The starting design is a 74-residue minibinder that lays a helix and a strand against a type II toxin-antitoxin PemK/MazF family toxin from Campylobacterales. All structures and binding outcomes here are predictions, with no affinity measurement behind them.

Target: MASVRWADLQRWSLVDVEFGTPKKDIEDKDCADVNTLYTYGINSNNEFSYRHMAIVLSKNLKNSNITVVPLTQTKYGDEENISRIVLDSKKYPRFLYKDTSILCDNIITIEKRVRIKKIVQKWIPLPLRRKIQKTMFHSFK

Starting design: MSDSSSSNISNLLDILDILQEMFSDSDSDNIKIEVRLRFIDGSSIDIYATKDELKALLKDYPFDVTITIRPVKK

Structure prediction before any mutation:
């Protein structure tokens, strides 16, 4: 199966991440796969679940856990949300097929070797990095 | 299974360094953040604290956790 080139993983990488299963889906599965539950954990129903892209914020990538900011499909009103950056899919056609929002008020740790399934881009463009930093600043001030 | 307590502290310190890098240095130590610790069984604890308070509270946590950081609204 395709393996991740971990040497390419760095701060500001765009990665494809399995964020886990919402609690509702676990309650609907009476047959417990205990190893799956312990591997991915349990998400609240209003948090990212399943596969999503994310941007790596950690500088120290030797740790088993790293810090990311997640992306999700753009929702109505996101363009007016000061904590979100809407990415136009026409500007990023190589990795976006629909408009996508960066959720700059949600910073999440993940276990990289378990949850990262693919490195989509080794790093994102510098103007986007600066916009993420500014948006995070406004979100947390 | 892993050495989750040292991993959690290192991850928290990385997050706090990221946040400090983004703020001006004048008030970064006084900013309170919301830290959600999500355990593998789905239970969670919300902690509202500054950087130094979080370091003190979390240095003894031995479990694998997912850490979510959000701003404190007020």
């Amino acid at each position: 199966m395709a393996s991740v080139r971990w040497a390419d993983l760095q701060r500001w990488s765009l990665v494809d991440v399995e964020f886990g299963t919402p609690k509702k889906d676990i309650e609907d599965k009476d047959c417990a796969d205990v190893n799956t539950l312990y591997t991915y954990g349990i998400n609240s129903n209003n948090e990212f679940s399943y596969r999503h892209m994310a941007i790596v914020l950690s500088k120290n990538l030797k740790n088993s856990n790293i810090t990311v900011v997640p992306l999700t499909q753009t929702k109505y009103g996101d363009e007016e949300n000061i904590s979100r950056i809407v990415l136009d899919s026409k500007k990023y056609p190589r990795f976006l097929y629909k408009d996508t929002s960066i959720l700059c008020d949600n910073i999440i740790t993940i276990e990289k070797r378990v949850r990262i399934k693919k490195i989509v881009q080794k790093w994102i463009p510098l103007p986007l990095r600066r916009k993420i930093q500014k948006t995070m600043f406004h979100s947390f001030k | 299974m892993s050495d989750s307590s040292s991993s959690n502290i290192s991850n928290l310190l990385d997050i706090l360094d990221i946040l400090q890098e983004m703020f001006s240095d004048s008030d970064s130590d006084n900013i309170k953040i919301e830290v959600r610790l999500r355990f593998i069984d789905g239970s969670s604890i919300d902690i509202y604290a500054t950087k130094d308070e979080l370091k003190a509270l979390l240095k003894d946590y031995p479990f694998d956790v997912t850490i979510t950081i959000r701003p404190v609204k007020k």

The binder's first helix makes polar contacts with target R11, N63 and N65, while its M22 and F23 rest on a target helix bearing Q133, M136, F137 and F140. In the binder's third strand, I67 and I69 form backbone hydrogen bonds with target T109 and I107. Mutations are always in the binder, and each variant is compared with its parent, the best design up to that point.

## Variant 1: T66E/P71A

T66E/P71A is predicted to be strongly deleterious, and the variant cannot be placed reliably on the target. In the parent, T66 only grazes target I108 and T109, while the loop residue P71 sits against target D105, S139 and F140. Alanine offers less surface and rigidity than proline, and glutamate adds charge beside the paired strands. Either could be responsible.

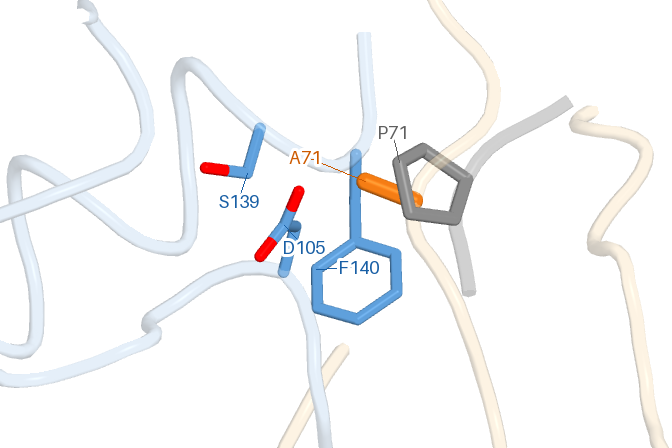
P71A near target D105, S139 and F140, with the old side chain gray, the new one orange and target residues blue. Here and below, any dashes link polar atoms that lie close in one sampled model; the description keeps to bonds found in a majority of the models.

## Variant 2: L19K/F23L

With L19K/F23L, predicted binding is much weaker and no dependable pose emerges. Both parent helix residues touch target F140, and F23 also reaches target F137. A charge and a smaller side chain probably suit this aromatic patch poorly, though their effects cannot be separated.

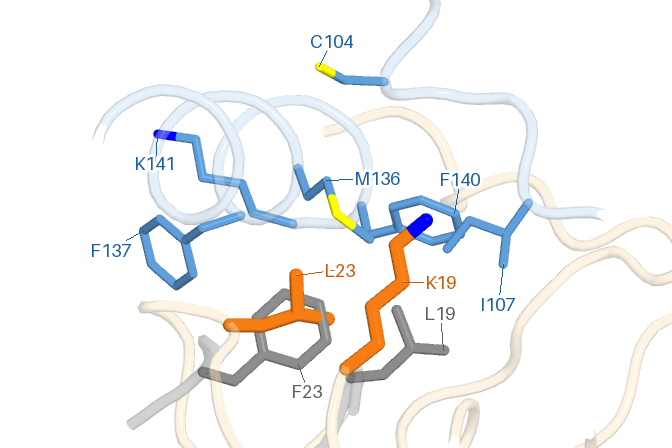
L19K/F23L, overlaid on the parent's pose, with target I107, M136, F137 and F140.

## Variant 3: S10P/E21F

S10P/E21F is expected to be a much stronger binder and becomes the parent. P10 rests against target N63, replacing serine's hydrogen bond. F21 gives up glutamate's salt bridge to target R11, but lies against target W12, Q133 and M136, with a backbone hydrogen bond to Q133. Binder D17 takes over the salt bridge. Covering more nonpolar surface while keeping the arginine paired plausibly explains the gain, although P10 may contribute.

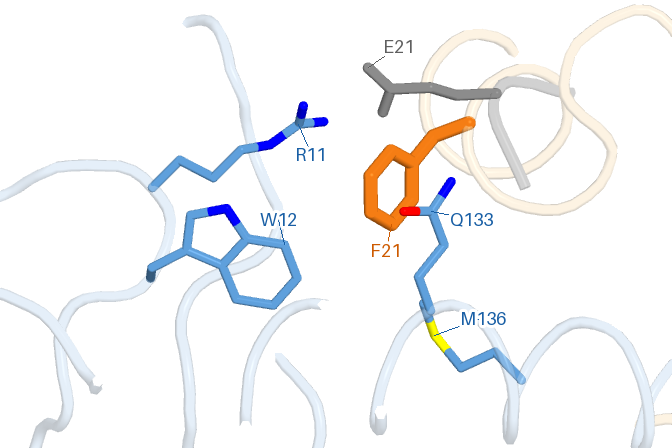
E21F with target R11, W12, Q133 and M136.

## Variant 4: F21E/I69L

Predicted affinity is far lower for F21E/I69L, which has no trustworthy pose. Glutamate removes the ring that covers target W12 and M136. Leucine is a milder change, at a strand position that pairs with target I107 and touches target F140. The lost ring is the likelier cause.

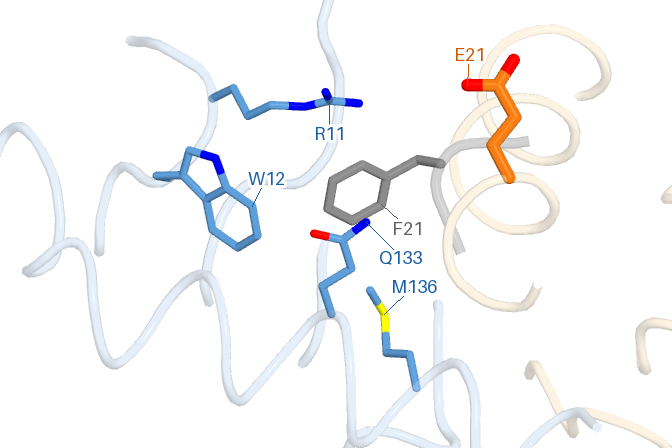
F21E, overlaid on the parent's pose, with target R11, W12, Q133 and M136.

## Variant 5: F23L/D64N

F23L/D64N gives much weaker predicted binding. F23 spans target F137, F140 and K141, whereas leucine reaches only F140. Binder loop position 64 has no lasting target contact as either residue, so the reduced coverage at 23 is the more visible explanation.

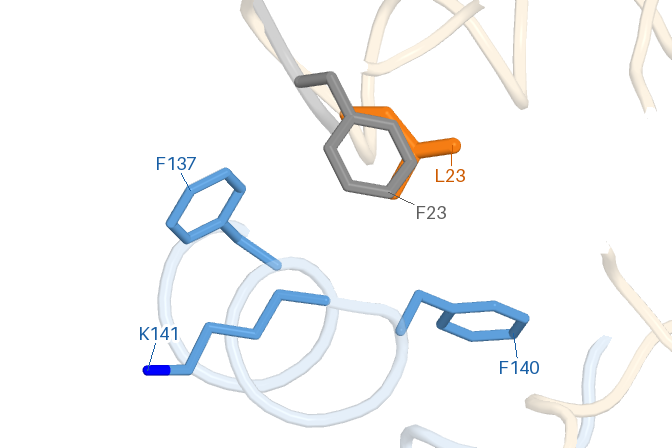
F23L with target F137, F140 and K141.

## Variant 6: D14K/R36L

The pair D14K/R36L is predicted to be highly deleterious, leaving the binding mode uncertain. In the parent, helix residue D14 hydrogen-bonds to target S58 and T67, and strand residue R36 to target N46. Lysine cannot accept hydrogen bonds as aspartate does, and brings positive charge near target K59. Leucine's side chain makes no hydrogen bonds at all. Both changes may matter.

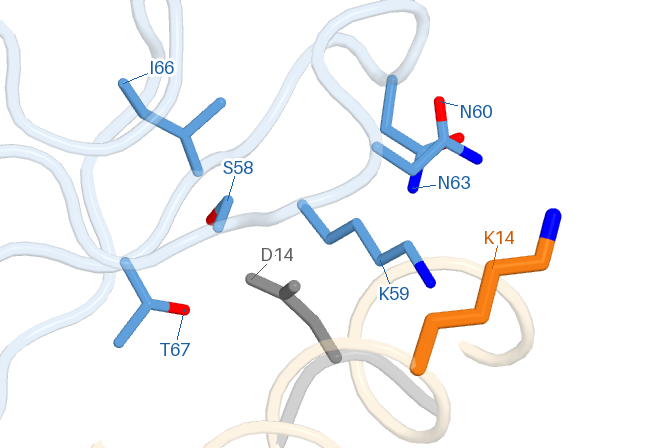
D14K, overlaid on the parent's pose, with target S58, K59, N63 and T67.

## Variant 7: F21M/M22F

F21M/M22F is expected to be a weaker binder. M21 touches target R11 instead of W12, Q133 and M136. F22 picks up target Q133 and keeps M136, but loses methionine's contacts with I107 and F140. Binder I31 also leaves target K141. The swap preserves composition, which suggests that the placement of the ring and the flexible chain matters.

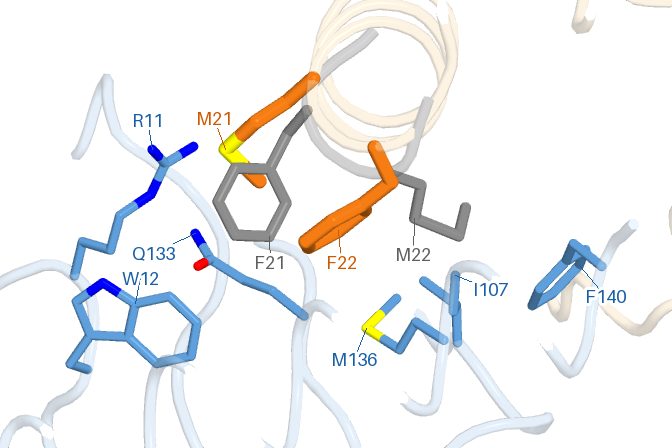
F21M/M22F with target R11, W12, I107, Q133, M136 and F140.

## Variant 8: D64N/I69L

For D64N/I69L, predicted affinity is higher, and both mutations are carried forward. L69 keeps the backbone pairing with target I107 and the contact with F140, and now also packs against I107. Binder S26 gains contact with target F137, while N64 still has no stable partner. Leucine's shape may fit better, although an indirect effect of N64 remains possible. The result also points to F21E and F23L as the liabilities in variants 4 and 5.

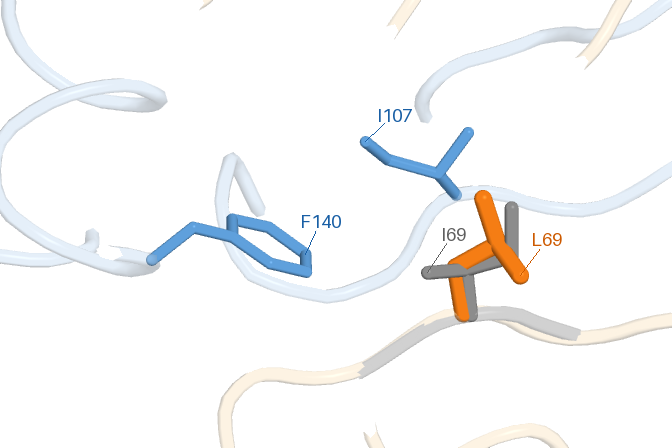
I69L with target I107 and F140.

## Variant 9: F21E/I31V

Predicted binding is weaker with F21E/I31V. E21 forms salt bridges with target R11 and K59, but the ring's contacts with W12, Q133 and M136 disappear, as does binder D17's bridge to R11. In a binder loop, V31 only skims target F140 and K141, where isoleucine rested on K141. The new charge pairs apparently fail to repay the lost packing.

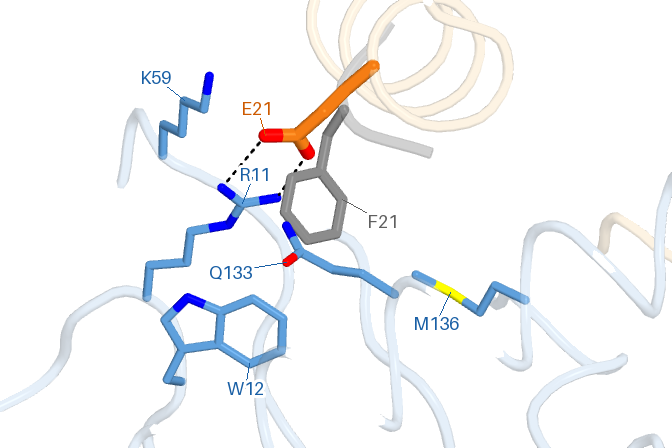
F21E with target R11, W12, K59, Q133 and M136.

## Variant 10: F23R/L69Y

F23R/L69Y has far lower predicted affinity and yields no reliable pose. Both parent residues contact target F140, one from the helix and one from the strand. Arginine puts a positive charge near target K141, and tyrosine may be too bulky for the space beside target I107.

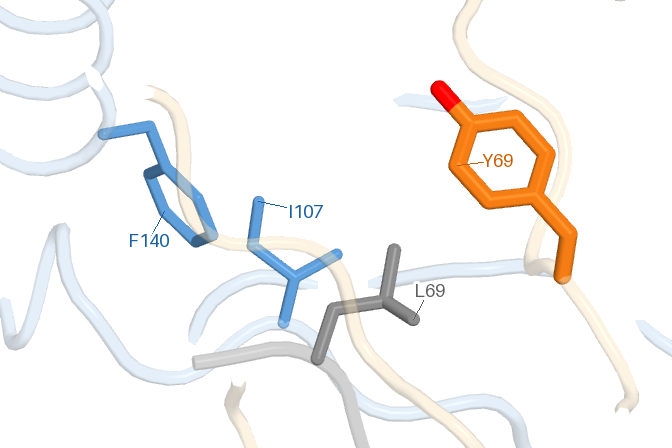
L69Y, overlaid on the parent's pose, with target I107 and F140.

## Variant 11: M22I/F23L

M22I/F23L is predicted to be roughly neutral, and the parent stays. I22 retains target M136 and F140, and L23 retains F140, but both lose F137 and L23 also loses K141. Along the helix, P10 gains a backbone hydrogen bond to target N63 and F21 touches target R11, while N11 and D14 lose hydrogen bonds. The contacts do not clearly explain why F23L is tolerated here.

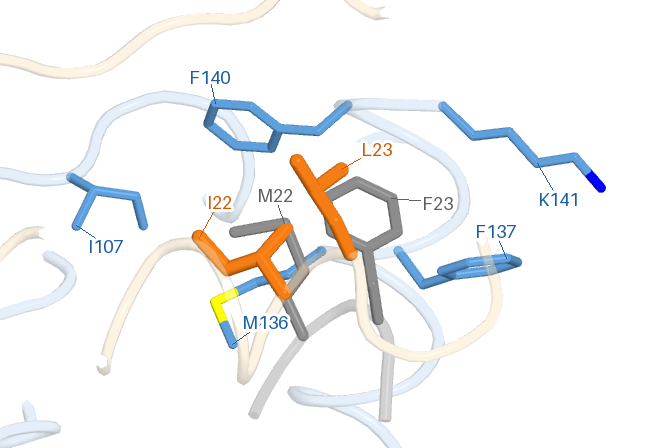
M22I/F23L with target I107, M136, F137, F140 and K141.

## Variant 12: N11S/I31V

N11S/I31V leaves predicted binding about the same and is not adopted. The shorter serine loses the helix's hydrogen bond to target N65, and valine no longer rests on target K141. Binder R36 gains a hydrogen bond to target N46, which may compensate. Neither lost contact seems essential, which further implicates F21E in variant 9.

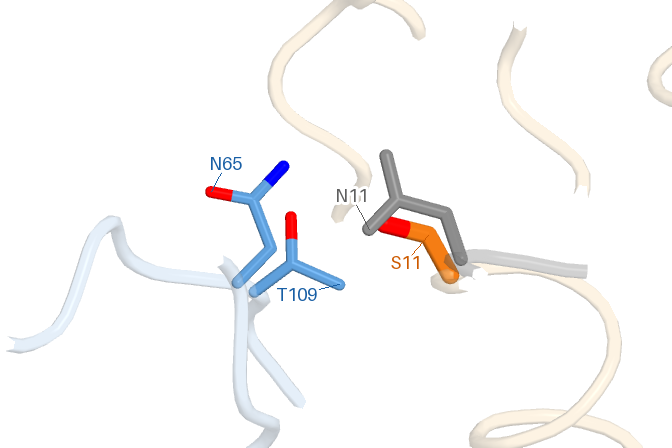
N11S with target N65 and T109.

## Variant 13: R36V/D41L

R36V/D41L is predicted to be beneficial and becomes the parent. R36 only brushes target N46, and V36 has no persistent contact. Loop position 41 grazes target I42 as aspartate, and both K23 and I42 as leucine. Elsewhere, binder R70 gains hydrogen bonds to target N106 and the backbone of N46, while N11, I67 and R70 lose some packing. The benefit may be indirect, perhaps through valine's preference for strands or the repositioned R70.

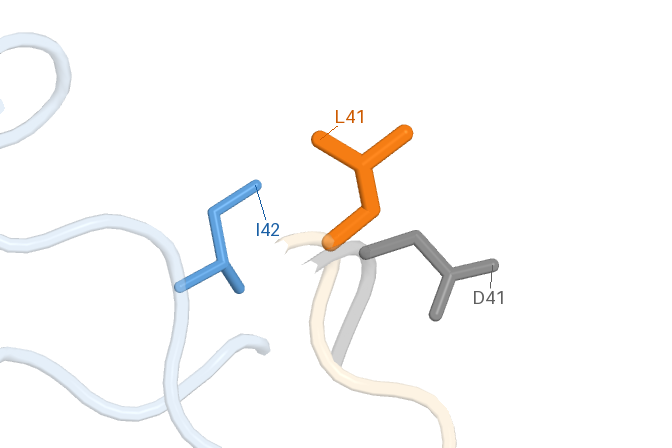
D41L with target I42.

## Variant 14: M22I/F23L

On the new parent, M22I/F23L makes predicted binding much weaker. Both positions again lose target F137, and L23 loses K141, although I22 adds target I107. Binder N11 loses its hydrogen bond to target N65. These changes resemble those in variant 11 and do not explain the different outcome, but a neutral result on one parent evidently need not transfer to another.

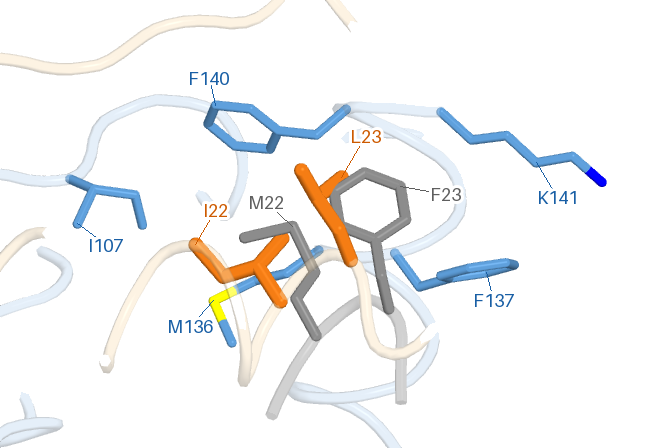
M22I/F23L with target I107, M136, F137, F140 and K141.

## Variant 15: F21I/P71I

F21I/P71I is expected to be a far weaker binder, with no well-defined pose. Isoleucine is nonpolar, but it lacks the broad face that F21 presents to target W12, Q133 and M136, and the compact ring that P71 sets against target D105, S139 and F140. Shape probably matters at one or both sites.

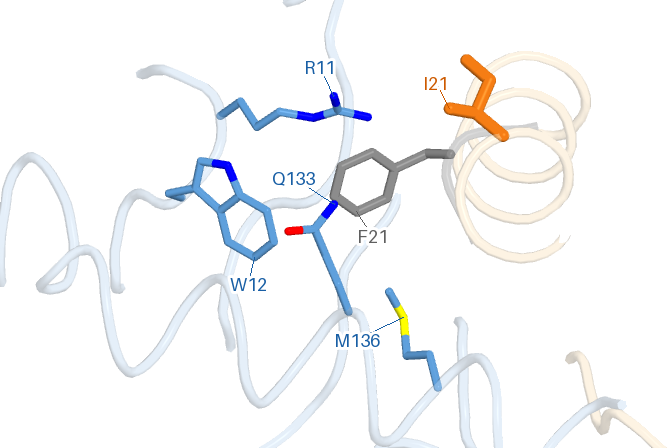
F21I, overlaid on the parent's pose, with target R11, W12, Q133 and M136.

## Variant 16: L41I/G42P

Predicted affinity drops sharply with L41I/G42P, and the placement becomes unreliable. L41 touches the target only lightly, but G42, in the binder's second strand, pairs with the backbone of target I42. Proline lacks an amide hydrogen and restricts the backbone, so it is the likelier cause, though it is not tested alone.

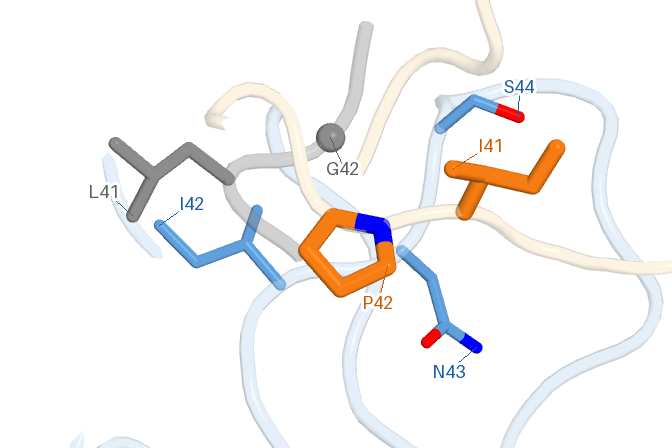
L41I/G42P, overlaid on the parent's pose, with target I42, N43 and S44.

## The resulting design

The best design is variant 13, which carries S10P/E21F/R36V/D41L/D64N/I69L. It has a confidently modelled interface and much stronger predicted binding than the starting design.

Final design: MSDSSSSNIPNLLDILDILQFMFSDSDSDNIKIEVVLRFILGSSIDIYATKDELKALLKDYPFNVTITLRPVKK

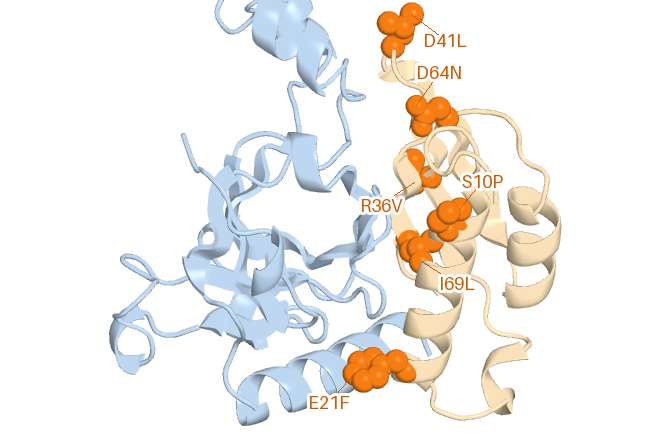
The whole final complex, with the target pale blue, the binder pale orange and side chains that differ from the start as orange spheres.

The predictions favor broad nonpolar coverage of target W12, M136, F137 and F140. On the binder helix, that means phenylalanine at 21, a flexible methionine at 22 and phenylalanine at 23. From the other side, leucine at 69 and proline at 71 close around target F140.

They also favor backbone pairing, through binder I67 and L69 with target T109 and I107, and through binder I40 and G42 with target I42. Polar residues complete the modelled interface: binder D14 with target S58 and T67, D17 with target R11, R38 with target E47, and R70 with target N46 and N106. Binder positions 11 and 31 appear more forgiving.

The changes to avoid are charged or smaller replacements for the two phenylalanines, lysine at 14, tyrosine at 69 and proline at 42. Because every variant changes a pair of residues, these preferences are inferences, best supported at position 21 and more dependent on context at 23.